The starting design was a 64-residue helical minibinder directed at amidophosphoribosyltransferase from Herbaspirillum.

Target sequence: MQVNLKMLQGRFERGYALDKHSLYSLPAGYNAAGHIQWHTQRTEVGEAPYQLKYRQQQRYVLPLALAVQSHILPLLPGFGLIVPMASSHVRRVQPVAAIAHALGHLVGKPVLALLSKAKGAALLKDLRTRAEKHAVLTDTLILNRLIHGEGRWDTLLLDDLYDSGASVDAACDALRAYEKIGDIFVATLTWR

Starting binder sequence: MSKEDYKLFLEFAKNSKFSEEEIYKELQKLYKKYDGDSNKVWQSFYNEPLAEENKEMAKLLILQ

Modelled complex:
């Protein structure tokens, strides 16, 4: 899978995205209301999550997990745990969780759903600023304290899209509140 | 196993910490269980931990 890595900055020790979500948008005429219509050309990495999310094609999971393993993990310190980002949508397929589990199979590391979202997170689309989104995400993310073993685990947080960074930073804040979590590294499929 | 799924198996095994034999054995079990339904096989394979993952999971959970 072709990638173009981006180093991410946020409330984590190190993070990368595999590729940009889209390459370009081209004007494609006007609709009946006179609004400009756009054709968006996605990268290969931007297209695969679409196929998994809307076409339920499980075969797209492995190429994405392999891309994370081959391009991002060599740039990260070692970790003992993979945590998928919480989803705000009820879907038949949870793409981020599926990719996290496939990655866990590749590298022999456990995957734990330490993050979930409280009901009501769907209001994020009404918020305008990064700070407003971060504040709401901090209040709606739930930390599931599933680790009972002694020690601290350096953790890879996996997400599909890095945009403002508000959701990733809120997740990092939640994970840091857990004494069982050490350093936090981030891998995302795309950035925008 | 279809030709497409066999290619996916080989690519997974090439890059996995687990042995090719362990992966193949698990996939063949799932193909029998799900009557060759590729999507169900792969979905189940991703969601069910393999032996090394179970060892690491036991450390986290302190299994009794």
């Amino acid at each position: 899978m072709q990638v173009n890595l981006k180093m991410l900055q946020g409330r984590f020790e190190r993070g990368y995205a595999l590729d940009k979500h889209s390459l370009y948008s081209l004007p494609a005429g006007y609709n009946a209301a006179g609004h400009i219509q756009w054709h968006t050309q996605r990268t290969e990495v931007g297209e695969a999550p679409y196929q998994l999310k809307y076409r339920q094609q499980q075969r797209y999971v492995l190429p994405l997990a392999l891309a994370v393993q081959s391009h991002i993990l060599p740039l990260l310190p070692g970790f003992g745990l993979i945590v998928p980002m919480a989803s705000s949508h009820v879907r038949r397929v949870q793409p981020v969780a599926a990719i996290a589990h496939a990655l866990g199979h590749l590298v022999g590391k456990p995957v734990l759903a330490l993050l979930s979202k409280a009901k009501g997170a769907a209001l994020l689309k009404d918020l305008r600023t990064r700070a407003e989104k971060h504040a709401v995400l901090t209040d709606t993310l739930i930390l599931n304290r599933l680790i009972h073993g002694e020690g601290r685990w350096d953790t890879l947080l996996l997400d599909d899209l890095y945009d403002s960074g508000a959701s990733v930073d809120a997740a990092c804040d939640a994970l840091r509140a857990y004494e069982k979590i050490g350093d936090i590294f981030v891998a995302t499929l795309t950035w925008r | 196993m279809s030709k497409e799924d066999y290619k996916l198996f080989l690519e997974f095994a090439k890059n996995s910490k687990f042995s090719e034999e362990e992966i193949y054995k698990e996939l063949q079990k799932l193909y029998k269980k799900y009557d060759g339904d590729s999507n169900k096989v792969w979905q189940s394979f991703y969601n069910e931990p393999l032996a090394e993952e179970n060892k690491e999971m036991a450390k986290l959970l302190i299994l009794q």

All structures and binding effects described here were computed, and experiments might show otherwise.

The binder met the target through helices 1, 3 and 4. Helix 1 lay along target Arg59, Leu62 and Leu66, and the following loop reached target Leu106. Helix 3 ran from target Gln58 to His105, around which binder Phe12, Phe18, Leu50 and Glu53 gathered. Helix 4 covered a largely nonpolar patch formed by target Pro110, Leu112, Ile147 and Trp153. Each variant was built on and compared with the template, meaning the best design up to that point.

## Variant 1: K17S, E53N, L60P

Binder Lys17 had a backbone hydrogen bond with target Leu106, and Glu53 hydrogen-bonded to target His105. Leu60 sat on the nonpolar patch and paired its backbone with target His148 and Gly149. With all three replaced, the design ranked worse and could not be placed reliably. Proline lacks an amide hydrogen and may have disturbed helix 4 and its backbone pairing, although its effect was not isolated.

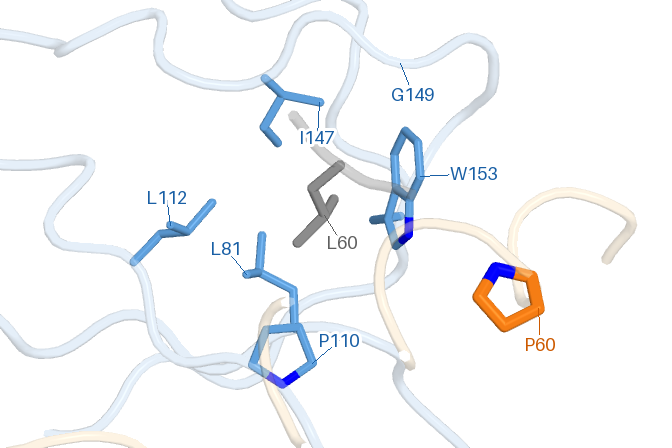
L60P overlaid on the template pose near target Pro110, Leu112 and Trp153, with the old side chain gray, the new one orange and target residues blue. These views use one predicted model apiece and draw its polar contacts as dashes; some don't hold up in repeat predictions, and the text doesn't count them.

## Variant 2: E4W, E53D, K59H

These substitutions replaced Glu4, which formed a salt bridge with target Arg59; Glu53, a partner of target His105; and Lys59, which grazed target Gly149 and Trp153. Predicted binding was greatly reduced, and no dependable pose emerged. Losing the charge pair and shortening the acidic side chain at position 53 may both have contributed.

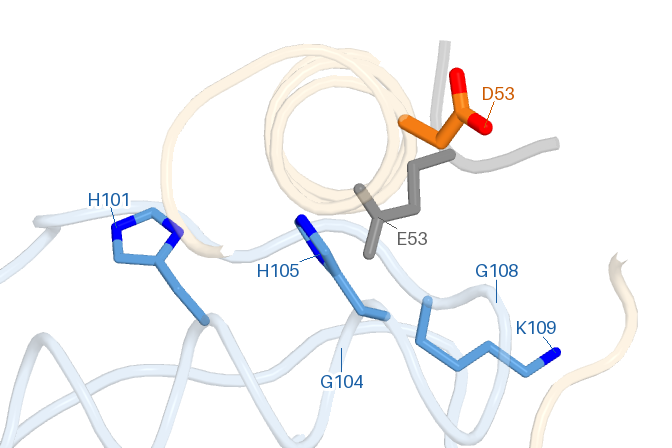
E53D overlaid on the template pose, with target Gly104, His105 and Gly108.

## Variant 3: E4R, E48P, E52R

Glu4, the partner of target Arg59, was changed along with Glu48, whose backbone hydrogen-bonded to target His105, and Glu52, which lay at the fringe of target Gly108. The variant scored below the template, and its placement was uncertain. Arginine at position 4 would be expected to repel target Arg59, and proline could have distorted helix 3.

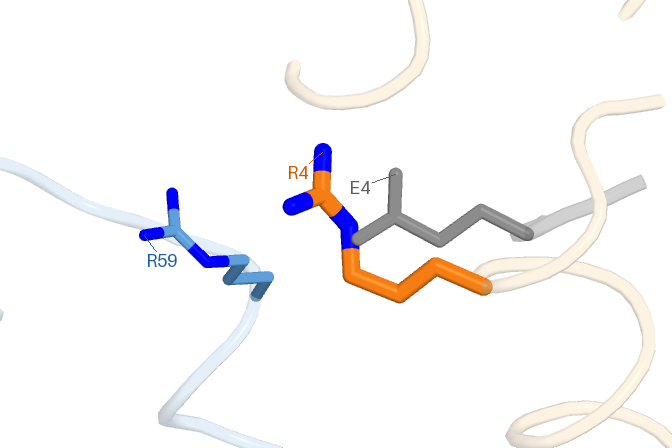
E4R and target Arg59.

## Variant 4: F12L, N39E, L50S

In the template, Phe12 rested against target Leu62, His105 and Leu106, Asn39 hydrogen-bonded to the backbone of target Gln58, and Leu50 leaned on target His105. The triple substitution ranked worse, with no trustworthy contacts to inspect. Smaller side chains at positions 12 and 50 probably left target His105 less covered, and glutamate lacks the donor group of asparagine.

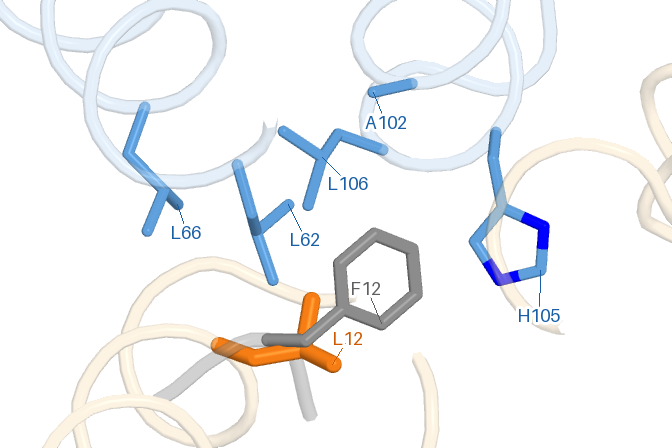
F12L among target Leu62, His105 and Leu106.

## Variant 5: E11L, N39H, Y46S

Before substitution, Glu11 touched target Leu66, Asn39 engaged target Gln58, and Tyr46 lay over target Val61 and Ala102. This variant scored far below the template and had no well-defined pose. Removing an aromatic ring from a nonpolar surface was a plausible cause, though the other changes could have shared in the loss.

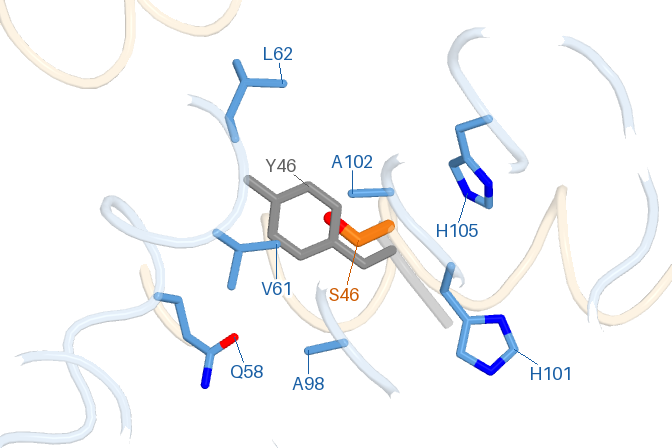
Y46S overlaid on the template pose, with target Val61, Ala102 and His105.

## Variant 6: S16E

Ser16, in the loop after helix 1, hydrogen-bonded to the backbone of target His105 and contacted target Leu106. Glutamate here was enough to reduce predicted binding. The pose became uncertain, suggesting that a longer, charged side chain could not stand in for a small hydroxyl so close to the target backbone.

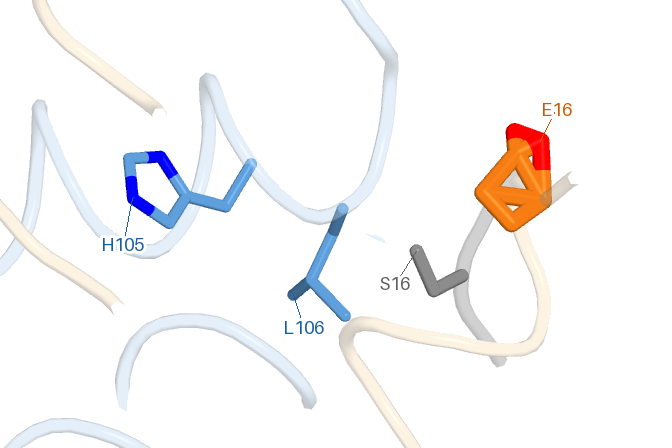
S16E overlaid on the template pose beside target His105 and Leu106.

## Variant 7: F12Y, S16M, K59Q

Phe12 and Ser16 both adjoined target His105 and Leu106, whereas Lys59 only brushed target Gly149 and Trp153. Their joint replacement ranked far worse and gave no reliable complex. Tyrosine may have pushed a hydroxyl into nonpolar surroundings, while methionine added bulk and removed the serine's hydrogen-bonding group.

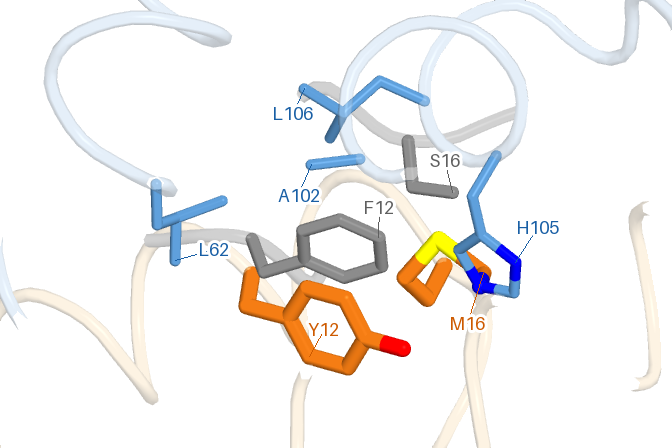
F12Y and S16M with target Leu62, His105 and Leu106.

## Variant 8: I62K

Ile62, in the binder's C-terminal tail, made only glancing contact with target His148 and Gly149. Predicted binding was improved by lysine, and this variant became the template. Lys62 was similarly peripheral, skimming target Leu146 and His148, so its contacts did not explain the gain. A charged residue may simply have suited an exposed position better.

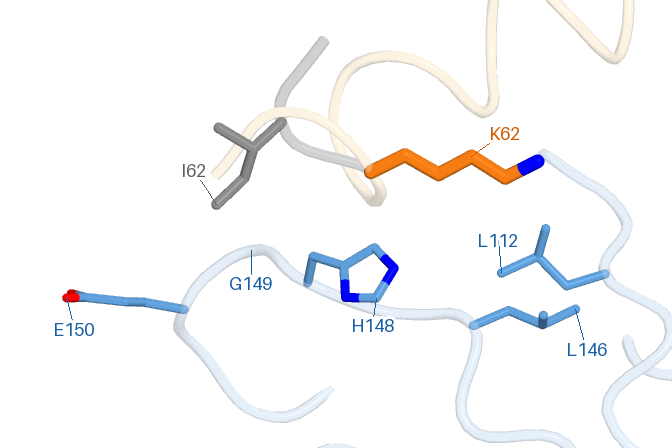
I62K near target Leu146, His148, Gly149 and Glu150.

## Variant 9: L8F, F18H, K62R

In the new template, Leu8 fitted against target Arg59, Leu62 and Pro63, Phe18 touched target His105, and Lys62 skimmed target Leu146 and His148. The variant scored far lower and could not be positioned with confidence. Crowding at position 8 and greater polarity at position 18 were possible reasons, neither tested alone.

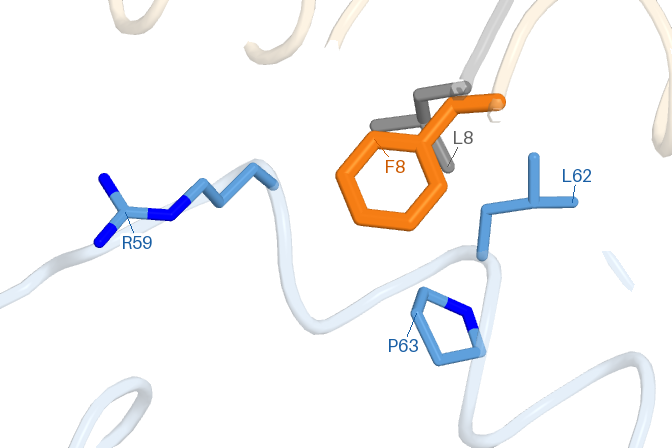
L8F with target Arg59, Leu62 and Pro63.

## Variant 10: Y46F, M57T, Q64K

Tyr46 now contacted target Gln58, Val61 and Leu62, hydrogen-bonding to the backbone of the last. Met57 lay along target Gly108, Lys109 and Pro110, and Gln64 just reached target His148. The combination ranked worse. Phe46 covered target Val61, Leu62 and Ala102 without the hydrogen bond, Thr57 retained only target Pro110, and Lys64 stayed marginal. These losses may have outweighed a new contact between Lys62 and target Gly149.

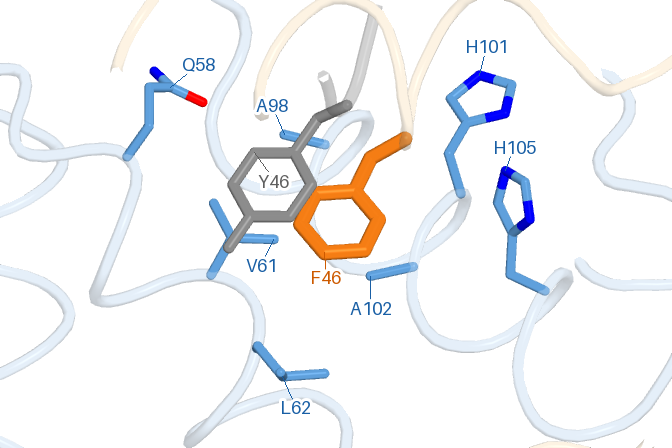
Y46F with target Val61, Leu62 and Ala102.

## Variant 11: L61H

Leu61, in helix 4, rested on target Pro110 and Trp153. With histidine in its place, predicted binding was reduced. His61 only grazed target Leu146, His148 and Gly149; elsewhere, Leu60 gained target Leu112 and Leu8 lost target Arg59. The polar ring was probably a poor match for the nonpolar patch.

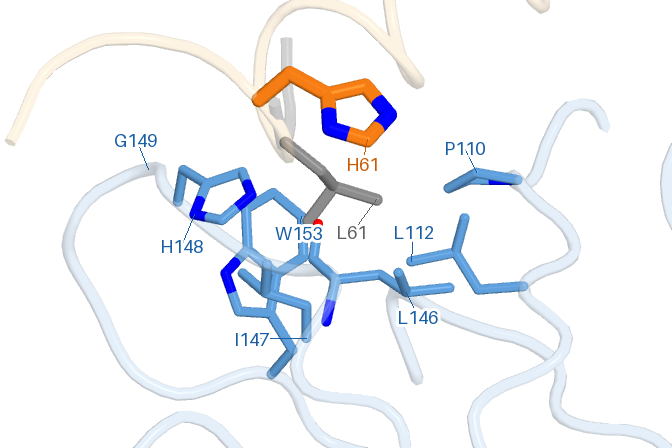
L61H with target Pro110, His148 and Trp153.

## Variant 12: L50I

Leu50, which was seated against target Ala102 and His105, was exchanged for its isomer. The result scored below the template. Ile50 scarcely reached target His105, and Asn39 lost a hydrogen bond to the backbone of target Gln56. Because both isomers are hydrophobic, shape probably mattered, with isoleucine branching too near the backbone to fill the same space.

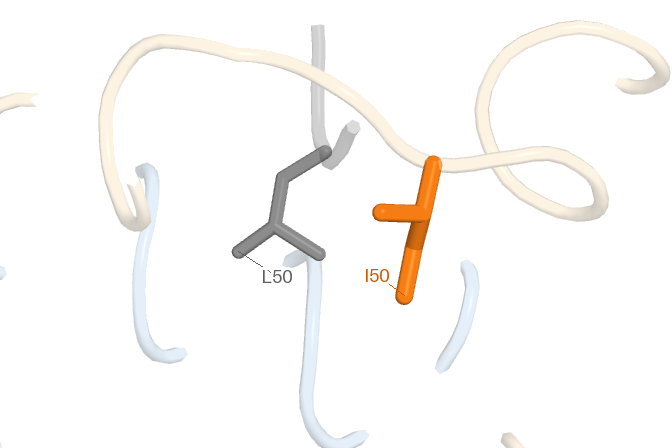
L50I, with the template binder overlaid on the variant's pose.

## Variant 13: Y46F, N47I, L61I

Tyr46 engaged target Gln58, Val61 and Leu62, Asn47 had no persistent partner, and Leu61 lay on target Pro110 and Trp153. This variant ranked better, and all three substitutions were carried forward. Phe46 made the same contacts as in variant 10, Ile47 reached target Val61, and Ile61 added target Leu112 and Ile147 to its predecessor's partners. The broader nonpolar coverage apparently outweighed contacts lost by binder Leu8, Asn15 and Phe18, although no single substitution could be credited.

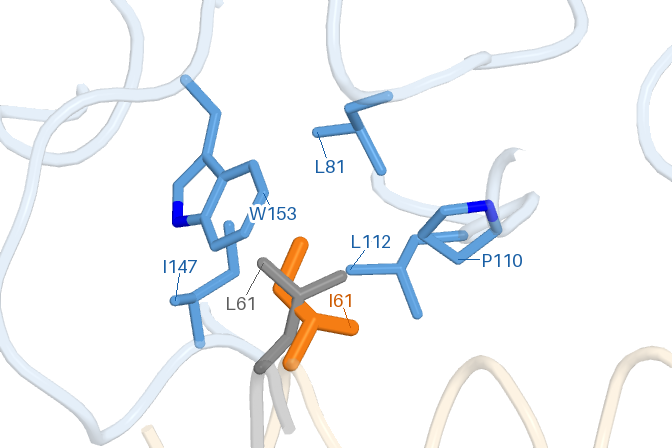
L61I with target Pro110, Leu112, Ile147 and Trp153.

## Variant 14: P49F, M57T, A58K

Pro49 had no lasting target contact, Met57 ran along target Gly108 to Pro110, and Ala58 lightly touched target Pro110 to Leu112. The variant scored above the template and replaced it. In a shifted pose, Thr57 met target Pro110 and Leu112 and hydrogen-bonded to the backbone of target Val111, while Phe49 and Lys58 had no stable partners. Helix 1 gained packing against target Arg59, Leu62 and Leu66 but lost other contacts, including a salt bridge from Asp5 to target Arg59. M57T had not formed its hydrogen bond in variant 10, so any benefit probably depended on the surrounding substitutions.

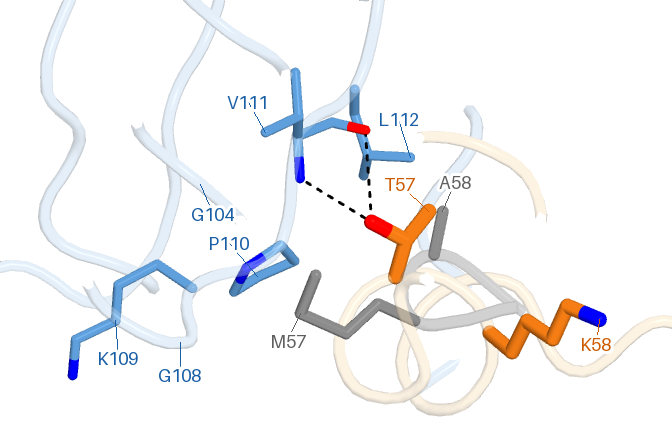
M57T and A58K with target Pro110, Val111 and Leu112.

## Variant 15: F18M, F46H, I47P

In the updated template, Phe18 touched target His105, Phe46 covered target Val61, Ala98 and Ala102, and Ile47 adjoined target Ala98. Replacing them sharply reduced predicted binding and left the pose unresolved. A polar ring over nonpolar residues and a proline within helix 3 were both likely liabilities.

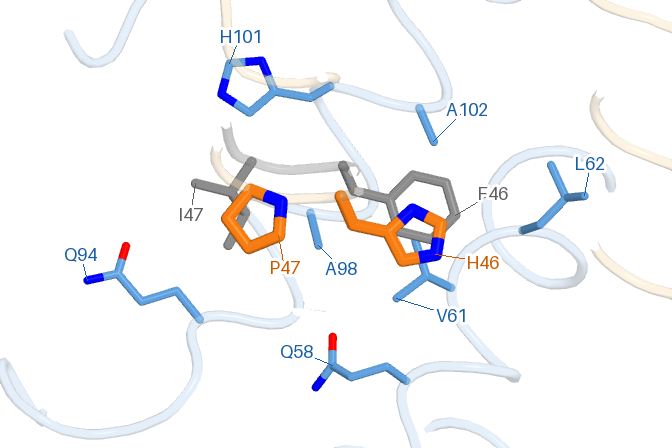
F46H and I47P overlaid on the template pose, with target Val61, Ala98 and Ala102.

## Variant 16: F12H

Phe12 bridged target Leu62 and His105. Histidine at this position ranked far worse, and no credible pose was obtained. This single substitution suggested that the site needed a large, fully nonpolar ring, consistent with the losses in the variants containing F12L and F12Y.

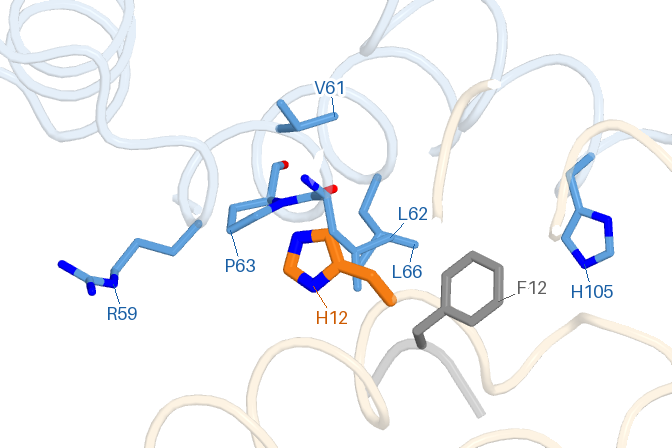
F12H overlaid on the template pose, with target Leu62, Leu66 and His105.

## Resulting design and target preferences

Variant 14 was the best design overall, carrying Y46F, N47I, P49F, M57T, A58K, L61I and I62K. It ranked far better than the starting design, and its interface was predicted with confidence.

Final binder sequence: MSKEDYKLFLEFAKNSKFSEEEIYKELQKLYKKYDGDSNKVWQSFFIEFLAEENKETKKLIKLQ

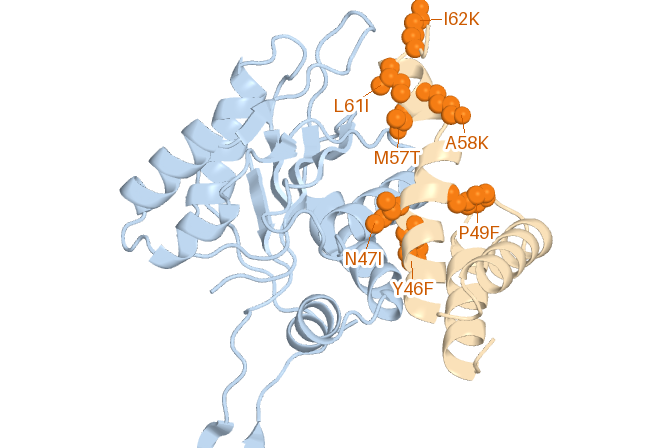
The final complex, with the target pale blue, the binder pale orange and side chains that differ from the start as orange spheres.

The predictions favored a binder that enclosed target His105 with phenylalanines at positions 12 and 18, a small hydrogen-bonding serine at 16 and leucine at 50. Single substitutions supported the choices at 12, 16 and 50. Nonpolar side chains were also favored at 46 and 47, over target Val61, Ala98 and Ala102, and aliphatic ones at 60 and 61, on the patch around target Leu112.

Polar contacts bordered this packing in the preferred model: Glu4 paired with target Arg59, while Asn39, Thr57 and the backbone of Leu60 hydrogen-bonded to the target backbone. Lysine was preferred to isoleucine at peripheral position 62. The predictions argued most directly against histidine at 12 or 61, glutamate at 16 and isoleucine at 50. On the weaker evidence of combined substitutions, they also disfavored new prolines in the interface helices, serine or histidine at 46, and loss of the acidic residue facing target Arg59.